# Substitutions in a minibinder against a nuclear transport factor 2 family protein

The target is a nuclear transport factor 2 family protein from Micrococcales, or possibly one domain of it. Its binding site is a surface of β-strands and adjoining loops, where hydrophobic side chains lie among polar and charged ones.

Target sequence: MNDAAADVVRRFYESVAERDLAKAESCFAPDALWHLPGTGPIAGDHVGWPAIRDEFLVKLGPLSGGTFKAELLDVAVGERYVVAVQHATGDFGGRVLDITGCQLMHVEDGLIREVRGHYSNQEQLDAFWEEPARRPWPPSSVRRGSQGPVGPGLRGFR

The starting binder has 66 residues and meets this surface with two helices and nearby loops.

Starting sequence: SNGPRGKKSYAEYLEILDLLRRLLARVIAAGVKENDSDHPFSPDEARQEIREYEGDAREAAREEAQ

Modelled complex:
């Protein structure tokens, strides 16, 4: 019945997992809005696909050292809205992201027109994406564990 | 915050609430603990979202009654 709305949301999450910006673009209305709550370099109201691409999606790889993943766990589909439940993870720079969230999405004509995120732990989300802008650049850092260089991925997500 | 498309009608909030309540019912039926911080959408988290949207719906209803 609302197969198109569920399909575009699934396609979007596939595009993020595959780091495929062309596939992601195909999911959005050109004037789509993404409201990403919180503070930090990816937070804010991103107006239009170019802003969603440049202010948000392409930063996910570099800011997470390639470790960010968003897994779609469940969807509820209404007449105009989809609520997508996701699990977001990452482990970079001594910071761990392991939170749930729901994305409230307005879908019309098989395209996402507006997204507003709601997250279980906003403080953890903000901390994970925080750049160390208020700290001096360390001349060197010794890091233990699984943190490594930025891994391979899609060009736009790096 | 409420950008141009972030402001919703009462009817739209009712649709959103219906969706969230359906998700809550699924999570409860699956046996997820009420405050399971390791589960992607625990019942406590779902109820928190529902309460926030209920507040928004009441505000929208008041604005539309004016």
């Amino acid at each position: 019945m609302n197969d198109a709305a569920a399909d575009v949301v699934r396609r979007f999450y596939e595009s993020v997992a595959e780091r495929d910006l062309a596939k992601a673009e195909s999911c959005f209305a050109p004037d789509a809005l993404w409201h990403l709550p919180g503070t930090g370099p990816i937070a804010g109201d991103h107006v239009g696909w170019p802003a969603i691409r440049d202010e948000f999606l392409v930063k996910l790889g570099p800011l997470s050292g390639g470790t960010f993943k968003a897994e779609l766990l469940d969807v509820a589909v209404g007449e105009r809205y989809v609520v997508a439940v996701q699990h977001a993870t990452g482990d970079f720079g001594g910071r761990v992201l392991d939170i749930t969230g729901c994305q409230l999405m307005h879908v019309e004509d098989g395209l996402i027109r507006e997204v507003r995120g709601h997250y279980s732990n906003q403080e953890q989300l903000d901390a994970f994406w925080e750049e160390p802008a208020r700290r001096p650049w360390p001349p060197s850092s010794v890091r233990r564990g699984s943190q490594g260089p930025v891994g391979p991925g899609l060009r736009g997500f790096r | 915050s409420n950008g141009p498309r972030g402001k919703k009608s009462y009817a739209e909030y009712l649709e959103i609430l219906d969706l969230l309540r359906r998700l809550l019912a699924r999570v409860i039926a699956a046996g997820v603990k009420e405050n399971d911080s390791d589960h992607p959408f625990s019942p406590d988290e779902a109820r928190q979202e529902i309460r926030e949207y209920e507040g928004d719906a009441r505000e929208a209803a008041r604005e539309e009654a004016q």

All complexes described here are models, and every outcome is a prediction drawn from them, not a measurement. Each mutant is built on and compared with the baseline, the best design so far.

## Glu15His

Glu15His weakens predicted binding and is dropped. Glu15, on the binder's first helix, hydrogen-bonds to the backbone of target Glu79, Arg80 and Tyr81 and forms a salt bridge with Arg80. The mutant cannot be placed reliably. A carboxylate can accept several hydrogen bonds at once, which histidine probably cannot match.

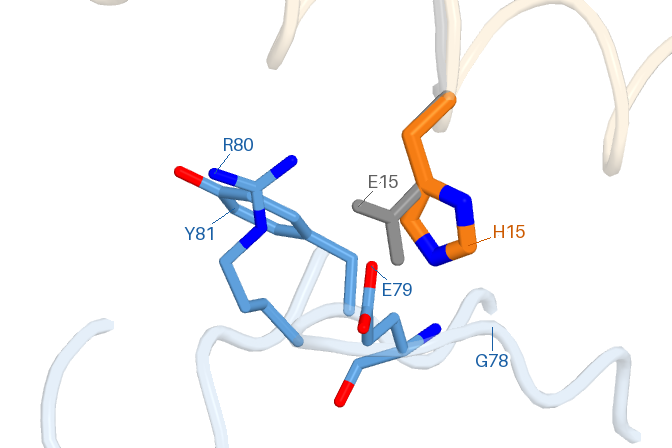
Glu15His overlaid on the baseline pose, with the old side chain gray, the new one orange, and target Gly78, Glu79, Arg80 and Tyr81 blue. The close-ups each come from a single predicted structure, whose polar contacts are dashed; the text counts only contacts that most of the models share.

## Glu49Phe

With Glu49Phe, computed binding goes up sharply, and this mutant becomes the baseline. Glu49, on the binder's second helix, only grazes target Cys102 and His118. Phenylalanine lies against both and reaches Thr100, Tyr119 and Ser120. The ring appears to cover a surface that glutamate uses poorly, outweighing packing lost at binder Leu20 and Phe41.

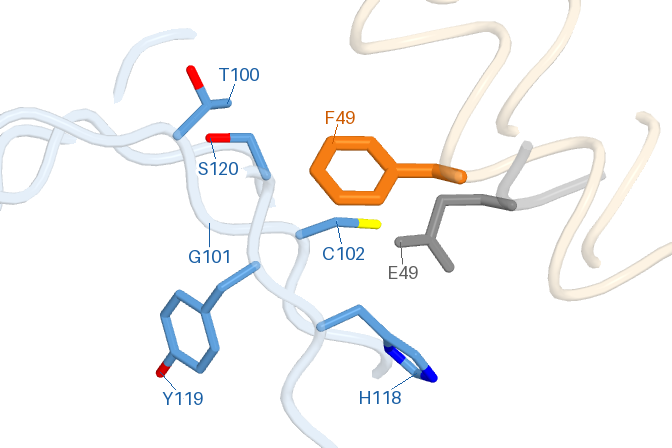
Glu49Phe beside target Thr100, Cys102, His118, Tyr119 and Ser120.

## Arg22Phe + Arg26Val

Arg22Phe + Arg26Val ranks far worse, so the baseline stands. On the first helix, binder Arg22 hydrogen-bonds to the backbone of target Val77, while Arg26 bonds to that of Val75 and pairs with Asp74. Neither new side chain can donate a hydrogen bond, which may explain why no dependable pose emerges. Their separate costs are unknown.

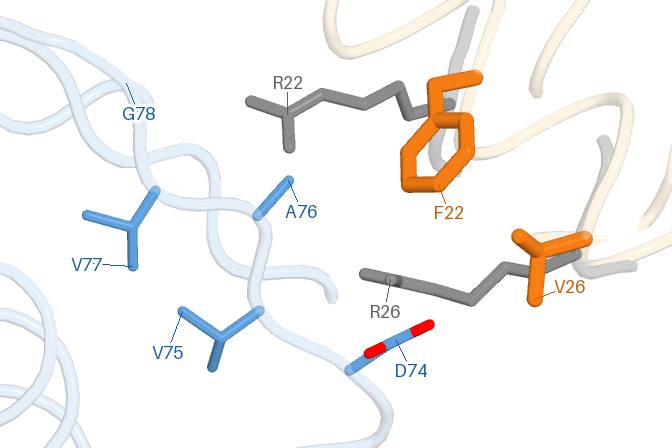
Arg22Phe + Arg26Val overlaid on the baseline pose, along target Asp74 to Gly78.

## Glu12Asp + Tyr53Thr

Predicted affinity is higher for Glu12Asp + Tyr53Thr, and both are carried forward. Binder Asp12, though shorter, keeps the salt bridge to target Arg80 and the hydrogen bond to Tyr81. Binder Thr53 gives up tyrosine's packing against target Leu104 and His118 but still hydrogen-bonds to His118. Binder Leu20, Phe49 and Glu52 gain contacts, so the helices may settle more closely, though neither substitution can be credited alone.

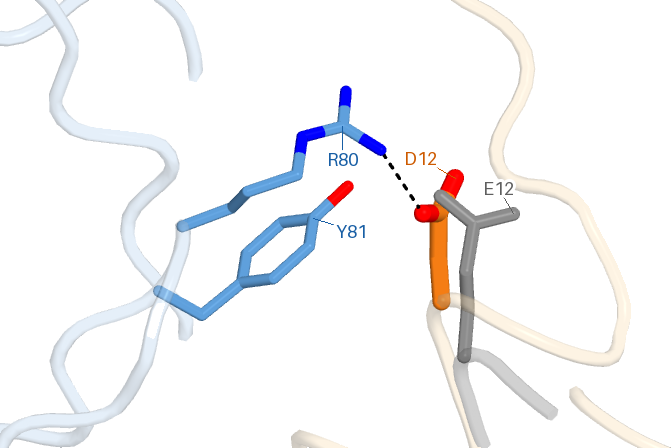
Glu12Asp with target Arg80 and Tyr81.

## Phe49Ser

Computed binding goes down with Phe49Ser, and phenylalanine stays. Serine still touches target Cys102 and His118 and adds a hydrogen bond to the latter, but it cannot reach Thr100, Gly101 or Tyr119. Binder Gln48 also loses its bond to the target backbone. Together with the glutamate result, this suggests that broad coverage matters more here than a polar group.

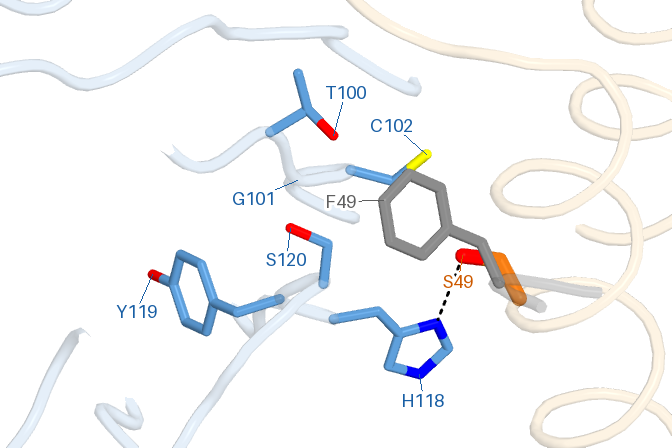
Phe49Ser among target Thr100 to Cys102 and His118 to Ser120.

## Leu19Tyr + Phe49His

Leu19Tyr + Phe49His makes predicted binding much weaker and is set aside. Binder Leu19, on the first helix, nestles among target Ala76, Val77, Gly78, Tyr81 and Val83. Tyrosine may be too large there, and histidine is a more polar ring than Phe49. The mutant has no trustworthy pose, and this pair alone cannot divide the blame.

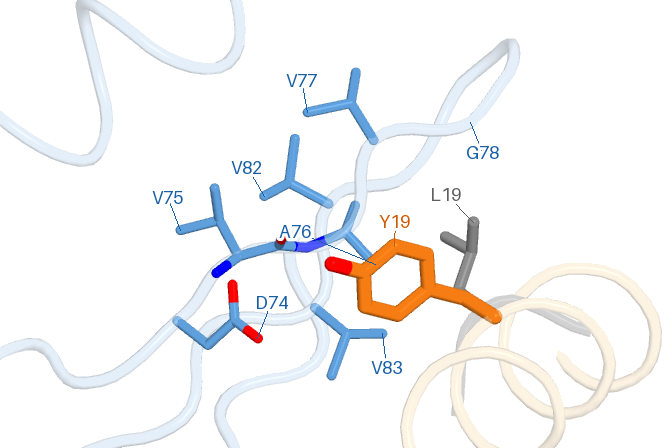
Leu19Tyr overlaid on the baseline pose, near target Asp74 to Gly78, Val82 and Val83.

## Phe41Leu + Glu45Ser

The mutant Phe41Leu + Glu45Ser ranks worse and is not kept. In the loop between the binder's helices, Leu41 retains contact with target Val85 but loses Thr100. On the second helix, Ser45 loses glutamate's hydrogen bond to target Thr100 and its contact with Ser120. Both side chains shrink, and lost reach at either could explain the decline.

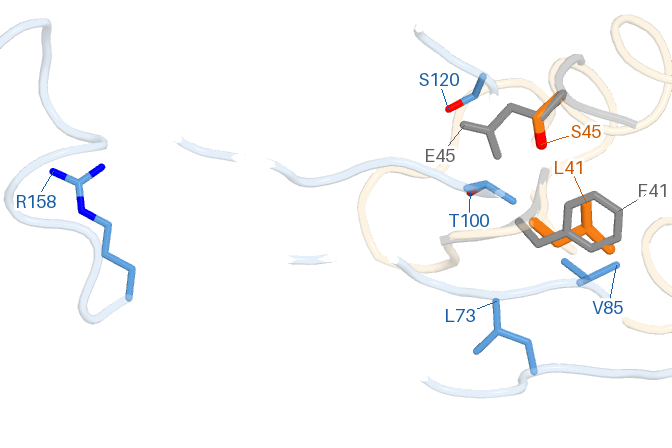
Phe41Leu + Glu45Ser near target Leu73, Val85, Thr100 and Ser120.

## Leu19Thr + Leu20Pro

Predicted affinity is far lower with Leu19Thr + Leu20Pro, so both leucines remain. In the baseline each touches target Val83, whereas the mutant's placement is uncertain. Threonine offers less hydrophobic surface, and proline within a helix removes a backbone hydrogen bond. Poorer packing, a distorted first helix or both could be responsible.

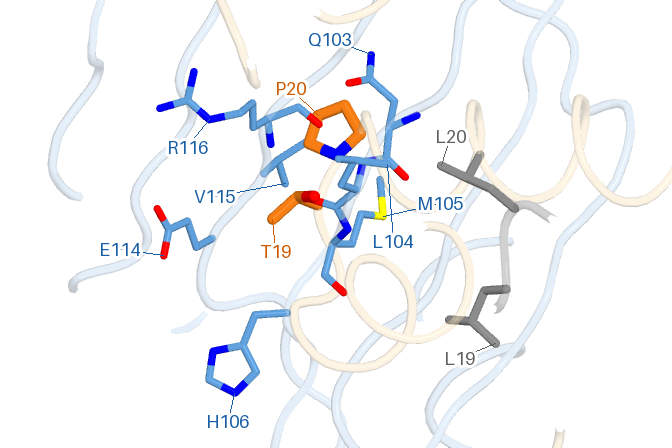
Leu19Thr + Leu20Pro overlaid on the baseline pose, with target Gln103 to His106 and Glu114 to Arg116.

## Tyr13Glu + Glu52Tyr

Tyr13Glu + Glu52Tyr leaves computed binding about level, and the baseline holds. Binder Tyr13 has no lasting target contact, while Glu13 forms a salt bridge with target Arg116. Binder Tyr52 rests against target His118 without glutamate's hydrogen bond. Elsewhere, binder Gly6, Gln48 and Asp56 gain polar interactions as Lys8 and Glu45 lose contacts, so the changes may cancel.

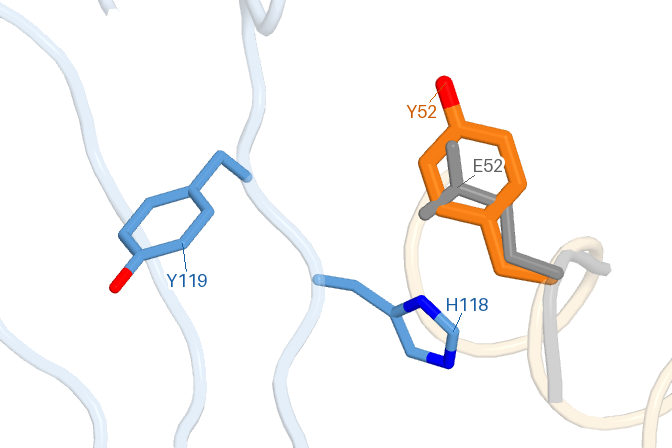
Glu52Tyr beside target His118 and Tyr119.

## Glu15Val + Asp36Glu

Predicted binding is weaker for Glu15Val + Asp36Glu, which is discarded. Binder Val15 touches target Tyr81 and Leu104 but cannot hydrogen-bond to the backbone of Glu79 to Tyr81. The binder shifts, and its Leu19, Leu23 and Pro40 lose some packing. Binder loop residue 36 has no persistent target contact in either form, making position 15 the likelier cause.

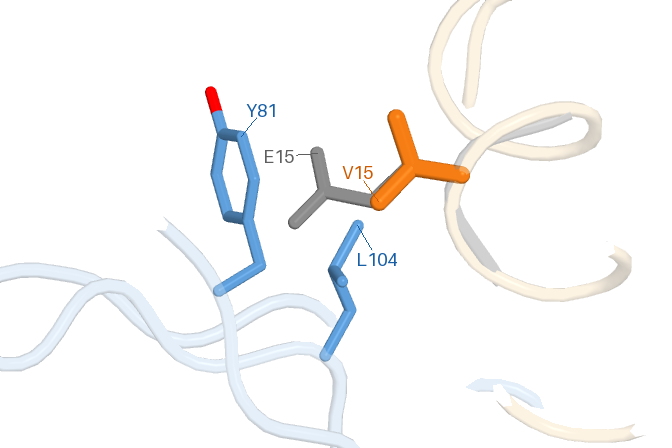
Glu15Val with target Tyr81 and Leu104, the baseline binder overlaid on the new pose.

## Leu20Arg

Leu20Arg ranks about the same and is not adopted. Arginine keeps the contact with target Val83 and adds hydrogen bonds to His118 and the Cys102 backbone. However, binder Asp12, Gln48 and Asp56 lose hydrogen bonds. Those losses, and perhaps the cost of partly burying a charge, may offset the gains.

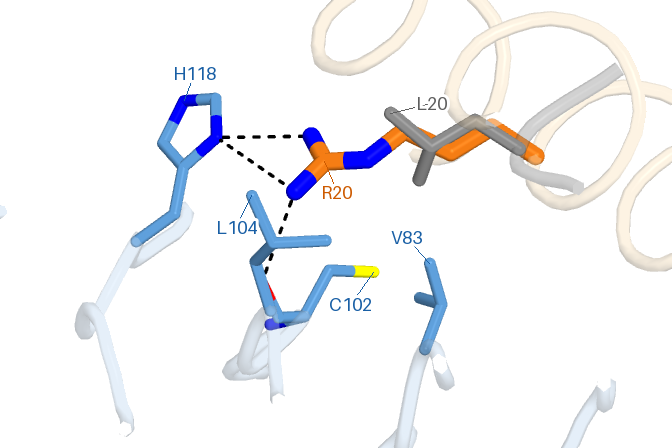
Leu20Arg among target Val83, Cys102, Leu104 and His118.

## Glu52Ala

With Glu52Ala, predicted affinity is essentially unchanged, and the baseline keeps glutamate. Alanine on the second helix still touches target His118 but makes no hydrogen bond to it. That bond seems to contribute little, as is common where water competes for the same groups.

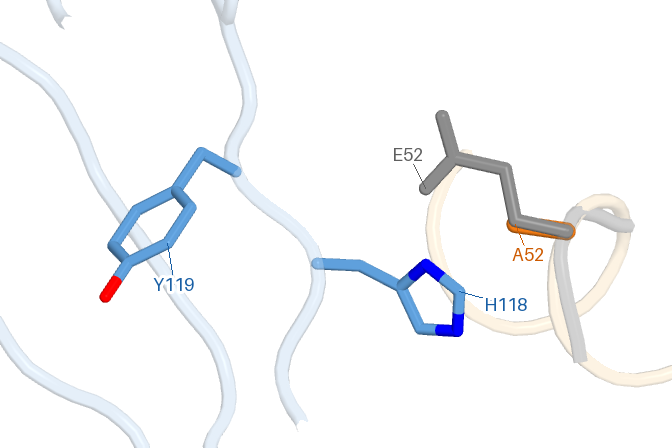
Glu52Ala next to target His118 and Tyr119.

## Asp12Leu + His39Glu

Computed binding drops steeply for Asp12Leu + His39Glu, and neither is retained. Leucine cannot reproduce binder Asp12's salt bridge to target Arg80 or its hydrogen bond to Tyr81, and the modelled complex is unreliable. Binder His39, in the connecting loop, has no regular target partner. Position 12 is therefore the main suspect, although the new charge at 39 could contribute.

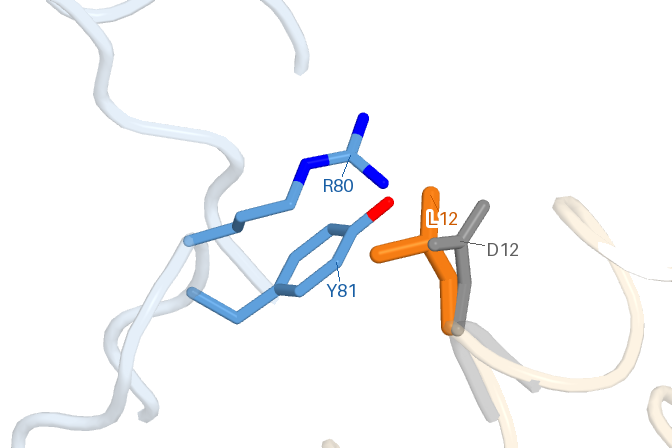
Asp12Leu overlaid on the baseline pose, by target Arg80 and Tyr81.

## Leu19Tyr

On its own, Leu19Tyr ranks far worse, and leucine stays. Again the binder finds no convincing placement, so this substitution is damaging even without Phe49His. The space bounded by target Ala76 to Gly78, Tyr81 and Val83 probably fits leucine but not a longer, rigid ring with a hydroxyl.

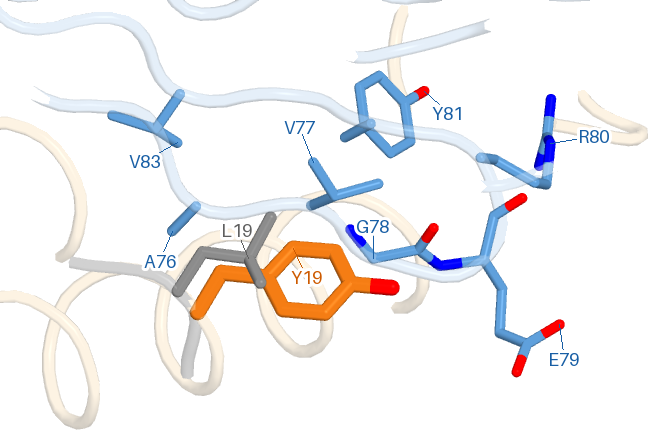
Leu19Tyr overlaid on the baseline pose, with target Ala76 to Tyr81 and Val83.

## Asp38Asn

Asp38Asn has little effect on predicted binding and is left out. Neither side chain at this binder loop position engages the target consistently, which is presumably why removing the charge hardly matters.

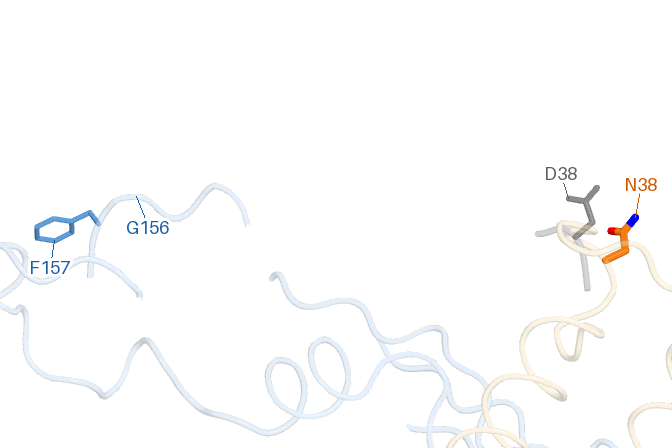
Asp38Asn with target Gly156 and Phe157.

## Asn2Arg + His39Ala

Asn2Arg + His39Ala ranks roughly level with the baseline, which remains in place. Near the binder's amino terminus, Asn2 only brushes target Glu114 and Arg116, and arginine makes no sustained contact. Neither does histidine or alanine at binder position 39. Both positions appear peripheral.

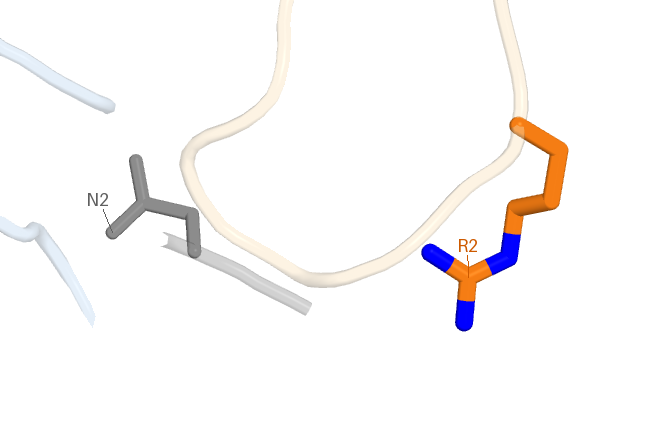
Asn2Arg, with the baseline binder overlaid on the new pose and no target residue near enough to draw.

## Lys8Pro + Glu45Ile

Predicted binding is stronger with Lys8Pro + Glu45Ile, which becomes the baseline. In the loop before the first helix, binder Lys8 pairs with target Glu114 but sits near the like-charged Arg116. Proline gives up the salt bridge, removes that repulsion and lies against Tyr81 and Arg116. Binder Ile45 trades a hydrogen bond to target Thr100 for packing against it and keeps Ser120, whose backbone gains a bond from binder Gln48. Either substitution, or both, may supply the benefit.

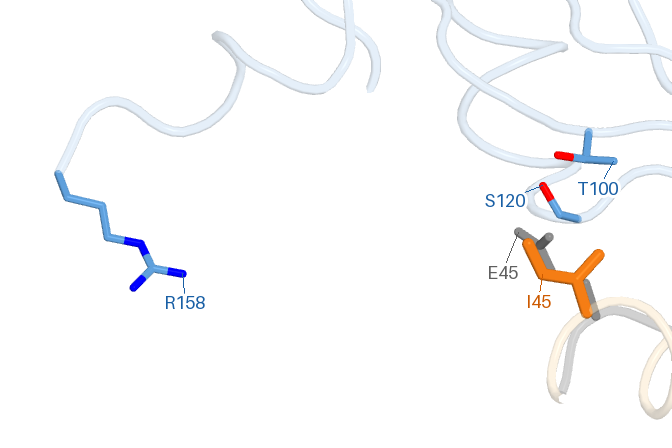
Glu45Ile beside target Thr100, Ser120 and Arg158.

## The best design

The best design combines Lys8Pro + Glu12Asp + Glu45Ile + Glu49Phe + Tyr53Thr. It ranks far better than the start, and its interface is modelled with confidence.

Final sequence: SNGPRGKPSYADYLEILDLLRRLLARVIAAGVKENDSDHPFSPDIARQFIRETEGDAREAAREEAQ

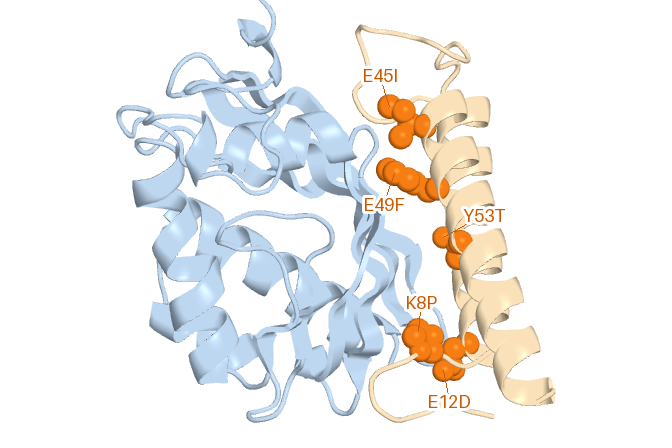
The whole final complex, with the target pale blue, the binder pale orange and the side chains that differ from the start as orange spheres.

## What this target wants from a binder

The predictions favor a large hydrophobic ring at binder position 49, spanning target Thr100 to Cys102 and His118 to Ser120. Phenylalanine outranks both glutamate and serine, and it is the only gain traced to a single substitution. On the first helix, they favor glutamate at 15, to grip the target backbone from Glu79 to Tyr81, and leucine at 19, to fit between target Ala76 and Val83.

Evidence from paired substitutions is less direct. It supports an acidic residue at binder position 12, facing target Arg80 and Tyr81, and keeping the arginines at 22 and 26 beside the target strand that carries Asp74. It also supports phenylalanine at 41 and a side chain at 45 large enough to reach target Thr100 and Ser120, with Ile45 doing best in company with Pro8.

The models disfavor histidine at 15, tyrosine at 19 and, probably, valine at 15 or proline within the first helix. The substitutions tried at binder positions 2, 13, 38 and 52, like Arg20 and Ala39, occur in mutants that rank about level. An added hydrogen bond or salt bridge is thus no guarantee of higher predicted affinity, particularly when other contacts are lost with it.